The surface this antibody Fv covered on Immunity protein 30 from Marininema mesophilum was strongly acidic, with loops rich in aspartate and glutamate lying beside helices that exposed aromatic side chains. Every structure and binding outcome here was computed, and none was measured.

Target sequence: MYLEIGWPDFFKRGNEMIDSMDLIKELKDISLLETEDQCIKFEEIFAELYKRDDAKEYLEDLLEVFDDDVEAEEVMWSLLHYIETMPLHLLYKKILFKIEYLLNNAEYWTETIHYRMLNDDEAREVYKILFDDSNDQTKSLVKDLLNKIKNEDAVRFESKVDYVLGE

Starting Fv: VH: EVQLQESGPSLVKPSQTLSLTCSVTGDSVTRHGMSWIRKFPGNKLEYMGYIKRSGGAPYHPSLKSRISITRDTSKNQHYLQLSSVTTEDTATYYCANRHRQYWGEGTLVTVSA VL: DIVLTQSPATLSVTPGDSVSLSCRASQSVGNMLHWYQQKSHESPRLLIKYGDILESGIPSRFSGSGSGTDFTLSINSVETEDFGMYFCQQAYFGPRTFGGGTKLEIK

Predicted structure:
């Protein structure tokens, strides 16, 4: 019988659900300690957040979980795939809002997000609209990032980068 | 644009400490973690360890008692120290950034009496 | 430690042939497996990351597949520049390890 499913008690304190923001704070804490037990705990917390479907409210905080120092990179892939289930306008609006933070703290994962954006026709269109509406500082940071991608692999990315940048 | 270059002695006597430098140009040592990998005679590769961009250096268990990986941000350099070397530590030593798309040219270190 | 077994040890082919190289892990590594090429007197070069993602600047004739314990590097229509050593490397928890390598050589 396919089941179901009661809620595990470890996500409750007494009769109350543990707040999603507190779960996200724990994700940030355990992602930097990088033991097998902590990775198991990361995946358990992430599965609980996925069930709650309130990540839109905490997308900025979820983006701050990305970290280039994380040993167990498979958990960063789980996070990346999860945020990519969000409406594209919301996702890229928040990424552009946080772009300076992301480039300073999670450059590798920020590049990975942008490679994936460039390879998806719909994502690229949405991103271009939001980029064109961005302030000069954000545009400058994005131009540097996308030109780095173009310079590393012009065969695959030159026309896609030029399209987004309007060049 | 990012370039890594290993430097240090090519010959070390048994029981001494092997000290190598990885010099970074085209980027800052604080933006990426740095790994050390060595290649033994016979084409066997070993991942030795790394230093995080935050400065922590998780150890490789087999080398834990002998290895130290550090950096100097003012010189834009990373360092490998391997103590109590034996002839079994003869290898070509490479530095690479944490995600391993940029590698140094490698430096051969021979441990011999 | 996770042991990676690469096979065959040597693969002799003519340019234009398509080939597959195998890497088997002693336990599941999820998708945390990378492929490297090393030619004589050169540093290793990352080809495929996370099982199936082509690294920037690597020709599209290279591809990766597999997850868990069984991984394959494929080269569609081998070119003369492709001859050399190929290593897999796992980045799952614990000590990272490399496979023993496969030598790709001209027939």
């Amino acid at each position: 019988m396919y089941l179901e499913i009661g809620w595990p008690d470890f996500f409750k304190r007494g009769n109350e659900m543990i707040d999603s923001m507190d779960l996200i704070k724990e994700l940030k804490d355990i992602s930097l300690l990088e033991t097998e037990d902590q990775c198991i705990k990361f995946e358990e917390i992430f599965a609980e957040l996925y069930k709650r479907d309130d990540a839109k409210e905490y997308l900025e905080d979820l983006l701050e979980v990305f970290d280039d120092d994380v040993e167990a990179e498979e958990v960063m892939w789980s996070l990346l795939h999860y945020i990519e289930t969000m409406p594209l306008h919301l996702l890229y609006k928040k990424i552009l809002f946080k772009i300076e933070y992301l480039l300073n703290n999670a450059e590798y994962w920020t590049e990975t997000i942008h490679y994936r954006m460039l390879n998806d026709d719909e994502a690229r269109e949405v991103y271009k609209i939001l980029f064109d509406d961005s302030n000069d500082q954000t545009k400058s940071l994005v131009k540097d990032l996308l030109n780095k991608i173009k310079n590393e692999d012009a065969v695959r990315f030159e026309s896609k980068v030029d399209y987004v940048l309007g060049e | 644009e990012v370039q890594l270059q290993e430097s240090g002695p090519s010959l070390v006597k048994p029981s001494q400490t092997l000290s190598l430098t990885c010099s970074v140009t085209g980027d800052s040592v604080t933006r990426h973690g740095m790994s050390w990998i060595r290649k033994f005679p016979g084409n066997k590769l070993e991942y030795m360890g790394y230093i995080k961009r935050s400065g922590g250096a998780p150890y490789h268990p087999s080398l834990k008692s002998r290895i130290s990986i550090t950096r100097d941000t003012s010189k834009n350099q990373h360092y490998l120290q391997l103590s109590s070397v034996t002839t079994e530590d003869t290898a070509t030593y490479y530095c690479a950034n944490r995600h391993r798309q940029y590698w140094g040219e490698g430096t051969l270190v021979t441990v011999s009496a | 430690d996770i042991v990676l077994t690469q096979s065959p040890a040597t693969l002799s082919v003519t340019p234009g042939d398509s080939v597959s190289l195998s890497c088997r892990a002693s336990q599941s590594v999820g998708n945390m497996l990378h492929w490297y090429q090393q030619k004589s007197h050169e540093s290793p070069r990352l080809l495929i990351k996370y099982g199936d993602i082509l690294e920037s600047g690597i020709p599209s004739r290279f591809s990766g597949s597999g997850s868990g314990t069984d991984f394959t590097l494929s080269i569609n229509s081998v070119e003369t520049e492709d001859f050399g050593m190929y290593f897999c490397q796992q980045a799952y928890f614990g000590p990272r390890t490399f496979g023993g390598g496969t030598k790709l050589e001209i027939k």

Numbering runs sequentially along each chain, without an antibody scheme. Binder residues are labelled heavy-chain or light-chain, and all others belong to the target. Each variant was built on and compared with the reference, meaning the best design up to that point.

## Variant 1: light-chain N31V and Y50N

Light-chain N31V with Y50N was a probable severe impairment, and no reliable complex emerged. In CDR-L1, light-chain N31 had only grazed E74 and W77. In CDR-L2, light-chain Y50 had hydrogen-bonded to E73 and Y108 while packing against both and W77. Asparagine lacks that reach and ring, making Y50N the likelier culprit, though it was not tested alone.

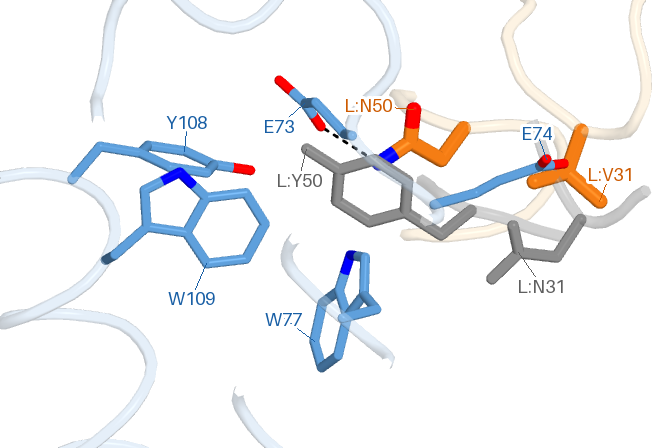
Light-chain Y50N and N31V near E73, E74, W77, Y108 and W109, with old side chains gray, new ones orange and target residues blue. Dashes in these pictures mark polar contacts in a single prediction; some don't hold up in repeat predictions, and the text doesn't count them.

## Variant 2: heavy-chain S54H and light-chain E55W

When introduced together, heavy-chain S54H and light-chain E55W greatly impaired predicted binding. The CDR-H2 serine had hydrogen-bonded to D69 through its side chain and backbone, while the CDR-L2 glutamate had brushed R156. Either bulkier replacement might have fitted poorly, but the model found no convincing placement to inspect.

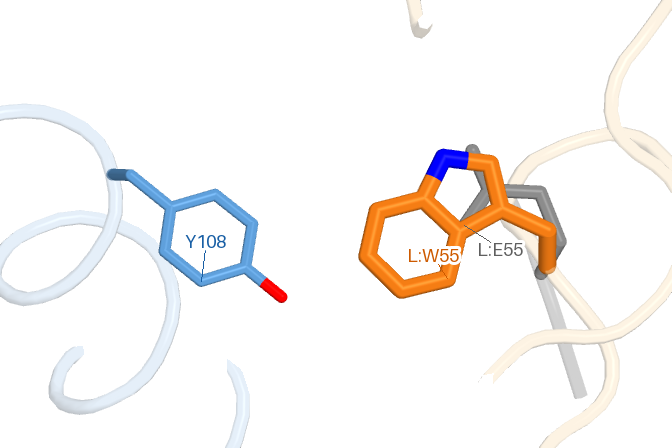
Light-chain E55W, shown with target Y108.

## Variant 3: heavy-chain S54R

Given heavy-chain S54R, the model expected improved binding. Arginine kept the backbone hydrogen bond to D69 and replaced the serine's side-chain bond with salt bridges to D67 and D69. Heavy-chain R53 also gained a salt bridge to D67, and heavy-chain R98 a hydrogen bond to the D69 backbone. A long, positive side chain apparently suited this acidic loop. This variant became the reference.

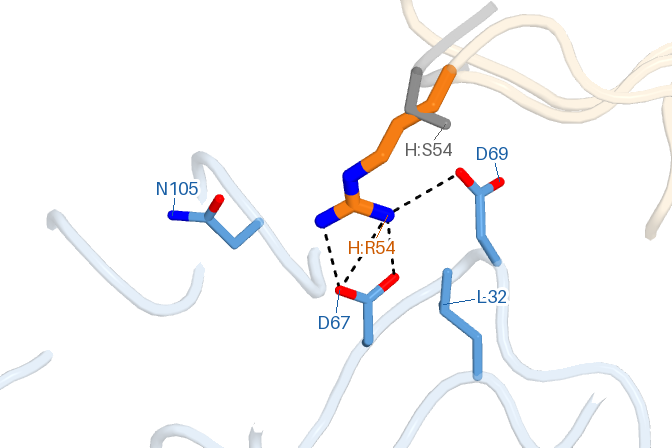
Heavy-chain S54R beside L32, D67, D69 and N105.

## Variant 4: light-chain L54Y

Under light-chain L54Y, predicted affinity moved sharply downward, and the binding pose became uncertain. This CDR-L2 leucine had made only glancing contact with R156, so the contacts did not explain the result. It may have supported the loop's shape in a way tyrosine could not.

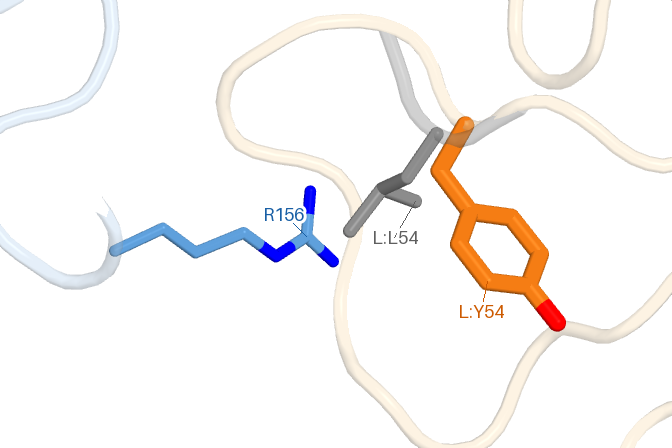
Light-chain L54Y next to R156.

## Variant 5: heavy-chain Y102F and light-chain I53V

Swapping in heavy-chain Y102F and light-chain I53V left a much weaker predicted binder. In the reference, the CDR-H3 tyrosine lay just within reach of E152, and the CDR-L2 isoleucine packed against W77. Neither replacement kept a consistent target contact, and heavy-chain R53 lost its salt bridge to D67. Removing a hydroxyl and a methyl group looked conservative, but either could have mattered.

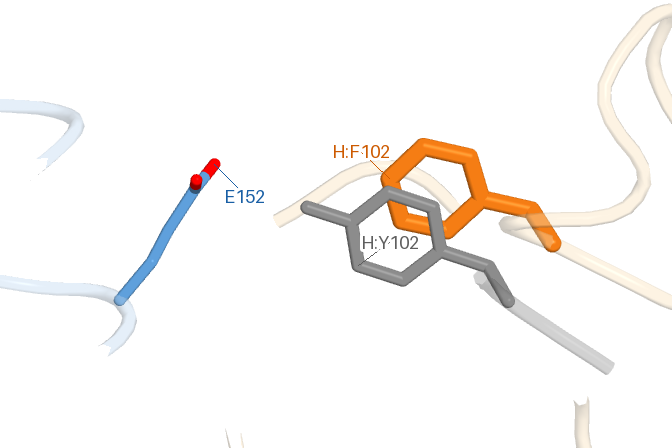
Heavy-chain Y102F next to E152.

## Variant 6: heavy-chain H99F

Heavy-chain H99F was a probable wash. The CDR-H3 histidine had hydrogen-bonded to E73 and packed on Y108, whereas phenylalanine lay against D68, E73, Y108 and W109. Light-chain Y92 gained packing on E74, but hydrogen bonds from heavy-chain Y50 to E71 and heavy-chain R98 to the D69 backbone disappeared. Extra packing seemed to offset lost polar contacts, and the reference stayed.

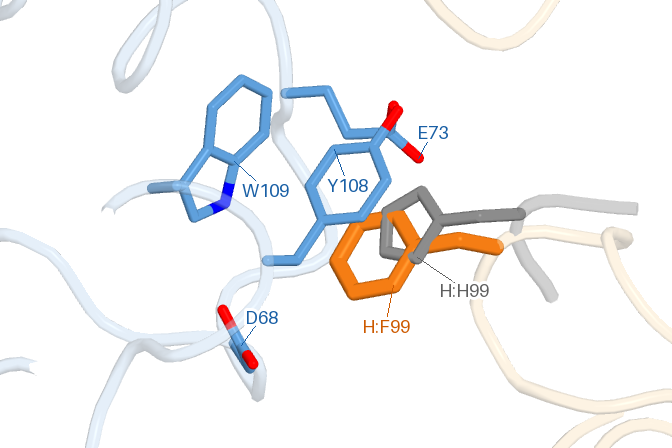
Heavy-chain H99F among D68, E73, Y108 and W109.

## Variant 7: light-chain R96H

Introducing light-chain R96H had little effect on predicted binding. The CDR-L3 arginine had formed a salt bridge with E71, which the shorter, mostly neutral histidine scarcely reached. Heavy-chain R98 also lost its bond to the D69 backbone. That salt bridge was apparently dispensable here, but the reference kept its arginine.

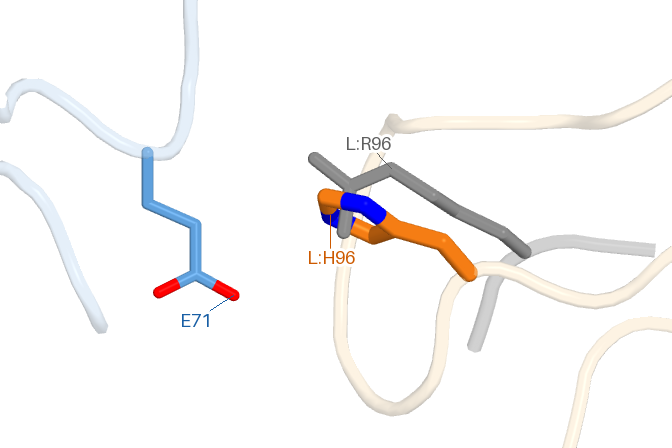
Light-chain R96H next to E71.

## Variant 8: heavy-chain Q101A and light-chain L54Q

Given heavy-chain Q101A and light-chain L54Q, the model expected greatly diminished binding and could not place the Fv reliably. The CDR-H3 glutamine had no consistent target contact, and the leucine only skimmed R156. Together with L54Y, this hinted at a structural role for the leucine, although Q101A could also have contributed.

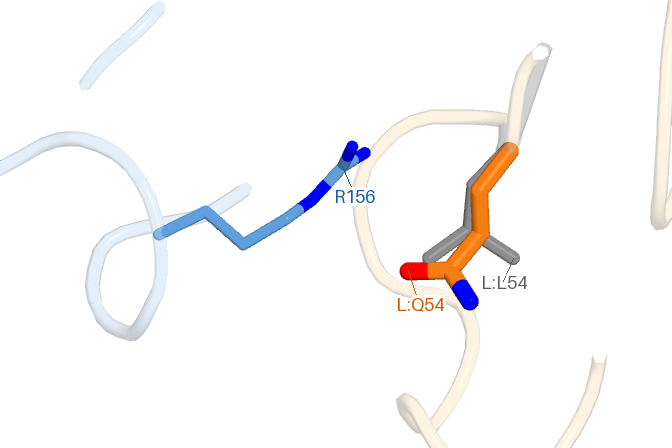
Light-chain L54Q near R156, with the variant laid onto the earlier design's pose.

## Variant 9: light-chain Y50R and R96L

Under light-chain Y50R and R96L, modelled affinity fell steeply, leaving no trustworthy pose. The pair removed the tyrosine's network with E73, W77 and Y108 and the arginine's salt bridge to E71. Since R96H had lost that bridge harmlessly, suspicion fell mainly on Y50R. Positive charge was probably no substitute for a ring on this partly aromatic patch.

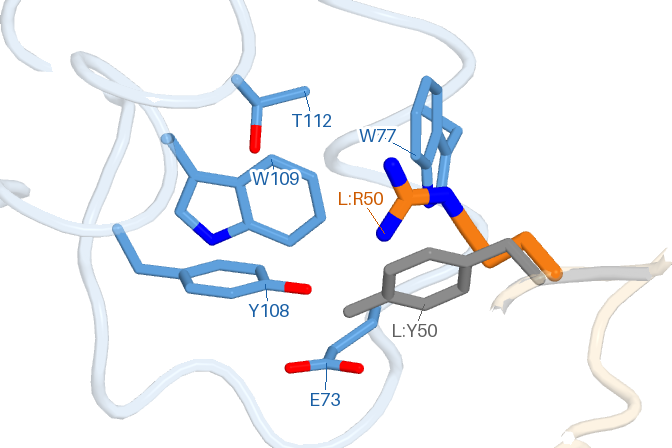
Light-chain Y50R near E73, W77, Y108, W109 and T112, with the variant laid onto the earlier design's pose.

## Variant 10: heavy-chain R53K and light-chain I53K

Swapping in heavy-chain R53K and light-chain I53K left a far weaker predicted binder with no dependable pose. The CDR-H2 arginine had made a salt bridge to D67 and hydrogen bonds with D69 and the N105 backbone, while the isoleucine rested on W77. Lysine kept the arginine's charge but not its spread of hydrogen-bond donors, and in the light chain it put charge at a hydrophobic contact. Either change could have been responsible.

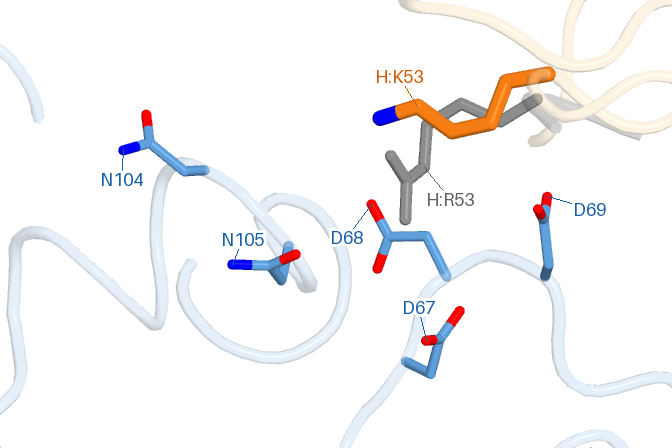
Heavy-chain R53K near D67, D68, D69, N104 and N105, with the variant laid onto the earlier design's pose.

## Variant 11: light-chain S56D

Light-chain S56D was a probable major impairment, and the model no longer settled on a complex. The CDR-L2 serine had hydrogen-bonded to Y115. Aspartate would have brought negative charge close to E152 and D153, so repulsion was a plausible cause.

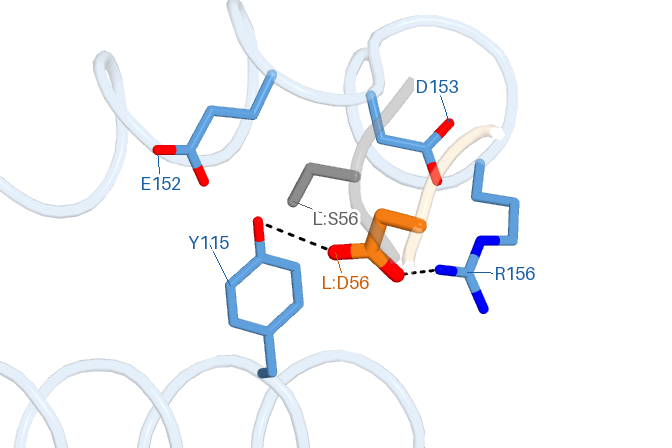
Light-chain S56D beside Y115, E152, D153 and R156.

## Variant 12: heavy-chain R54L and light-chain Y92F

When introduced as a pair, heavy-chain R54L and light-chain Y92F badly impaired predicted binding, with no credible pose remaining. Leucine could not reproduce the arginine's salt bridges to D67 and D69, whereas the CDR-L3 tyrosine had hardly met E74. A hydrophobic side chain facing the acidic loop was the likelier problem, though it was not isolated.

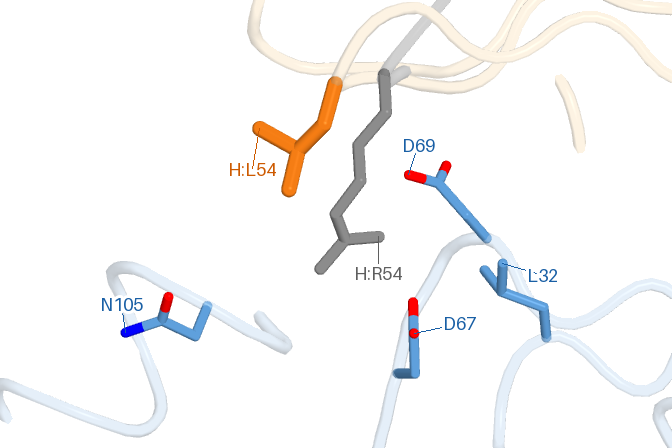
Heavy-chain R54L beside L32, D67, D69 and N105.

## Variant 13: heavy-chain P58K and light-chain N31G

Given heavy-chain P58K and light-chain N31G, the model expected improved binding. The CDR-H2 proline had no lasting target contact, but lysine packed against E71 and formed a salt bridge with it. Glycine traded the asparagine's faint contact with W77 for one with E74. Heavy-chain H99 gained packing on D68, while heavy-chain R98 lost its bond to the D68 backbone and light-chain R96 its bridge to E71. The added charge may have helped, but credit belonged to the pair, and both entered the reference.

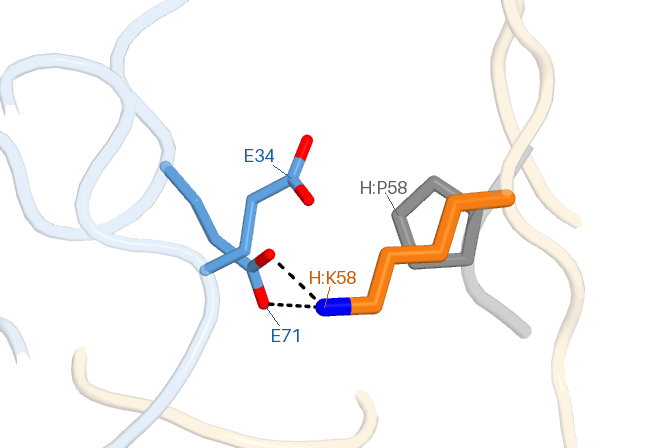
Heavy-chain P58K near E34 and E71.

## Variant 14: heavy-chain R100S and light-chain Y50N

Under heavy-chain R100S and light-chain Y50N, predicted affinity dropped far, and the complex became ill-defined. The CDR-H3 arginine had held no regular target contact, though removing it cost a positive charge. Losing the tyrosine's interactions with E73, W77 and Y108 again looked the stronger explanation, subject to the same doubt about paired mutations.

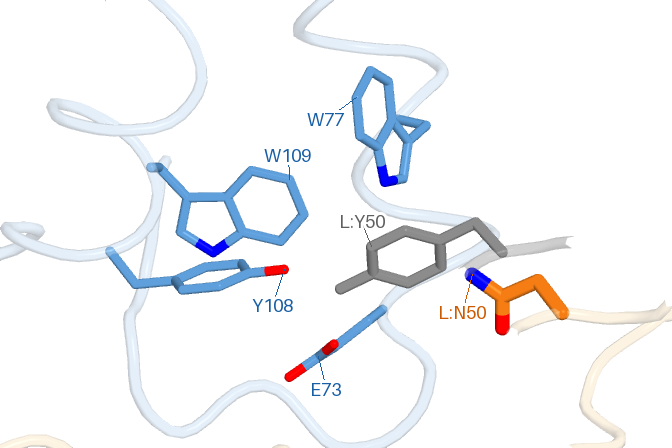
Light-chain Y50N beside E73, W77, Y108 and W109.

## Variant 15: light-chain G31F and S56A

Swapping in light-chain G31F and S56A left a stronger predicted binder. Phenylalanine packed against E74 and W77, where glycine had only grazed E74. The serine by now had just marginal contacts with Y115, E152, D153 and R156, and alanine settled against Y115 and E152. Light-chain F93 gained packing on E71, and light-chain R96 recovered its salt bridge there. Closer packing at either site could explain the gain, and both mutations were kept.

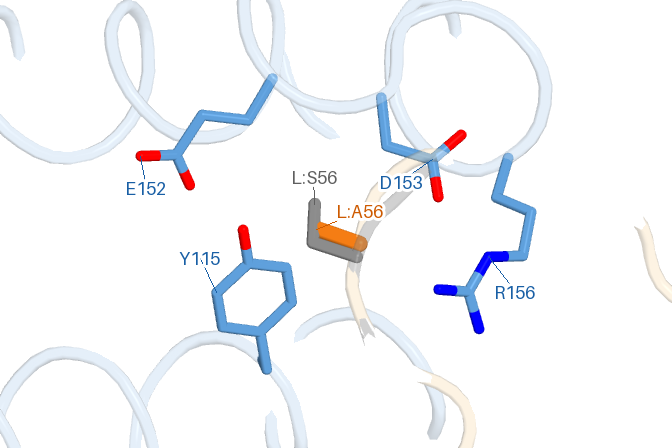
Light-chain S56A beside Y115, E152, D153 and R156.

## The resulting design

Variant 15 was the best overall, with a confidently modelled interface and far better predicted binding than the start. It carried heavy-chain S54R and P58K plus light-chain N31F and S56A.

Final Fv: VH: EVQLQESGPSLVKPSQTLSLTCSVTGDSVTRHGMSWIRKFPGNKLEYMGYIKRRGGAKYHPSLKSRISITRDTSKNQHYLQLSSVTTEDTATYYCANRHRQYWGEGTLVTVSA VL: DIVLTQSPATLSVTPGDSVSLSCRASQSVGFMLHWYQQKSHESPRLLIKYGDILEAGIPSRFSGSGSGTDFTLSINSVETEDFGMYFCQQAYFGPRTFGGGTKLEIK

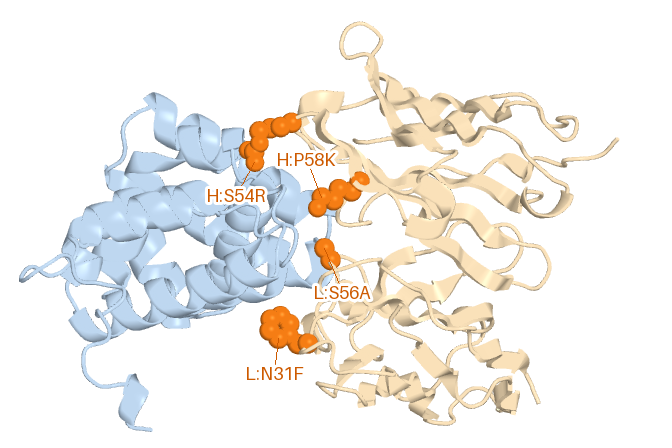
The whole final complex, with the target pale blue, the binder pale orange and side chains that differ from the start as orange spheres.

## What the predictions favored

At the acidic loop from D67 to E71, the predictions favored long, positive side chains. The clearest evidence was for heavy-chain R54, which bridged to D67 and D69. Heavy-chain R98 and light-chain R96 paired with E71, while heavy-chain K58 ended up packing on E34. Heavy-chain K52 and R31, never varied, paired with E34 and E107.

Around E73, E74, W77 and Y108, the predictions favored rings and hydrophobic packing, supplied by light-chain Y50, F31 and I53. Heavy-chain position 99 accepted histidine or phenylalanine about equally. Near Y115 and E152, a small neutral residue suited light-chain position 56, and the final model had heavy-chain Y102 hydrogen-bonded to E152 and the light-chain L54 backbone bonded to R156.

The mutations to avoid, judging by single changes, were aspartate at light-chain position 56 and tyrosine at light-chain position 54. Paired changes also argued, less firmly, against replacing light-chain Y50 or I53, or giving up heavy-chain R53 or R54. Positive charge appeared useful where it met the target's carboxylates, while the aromatic patch called for a close nonpolar fit.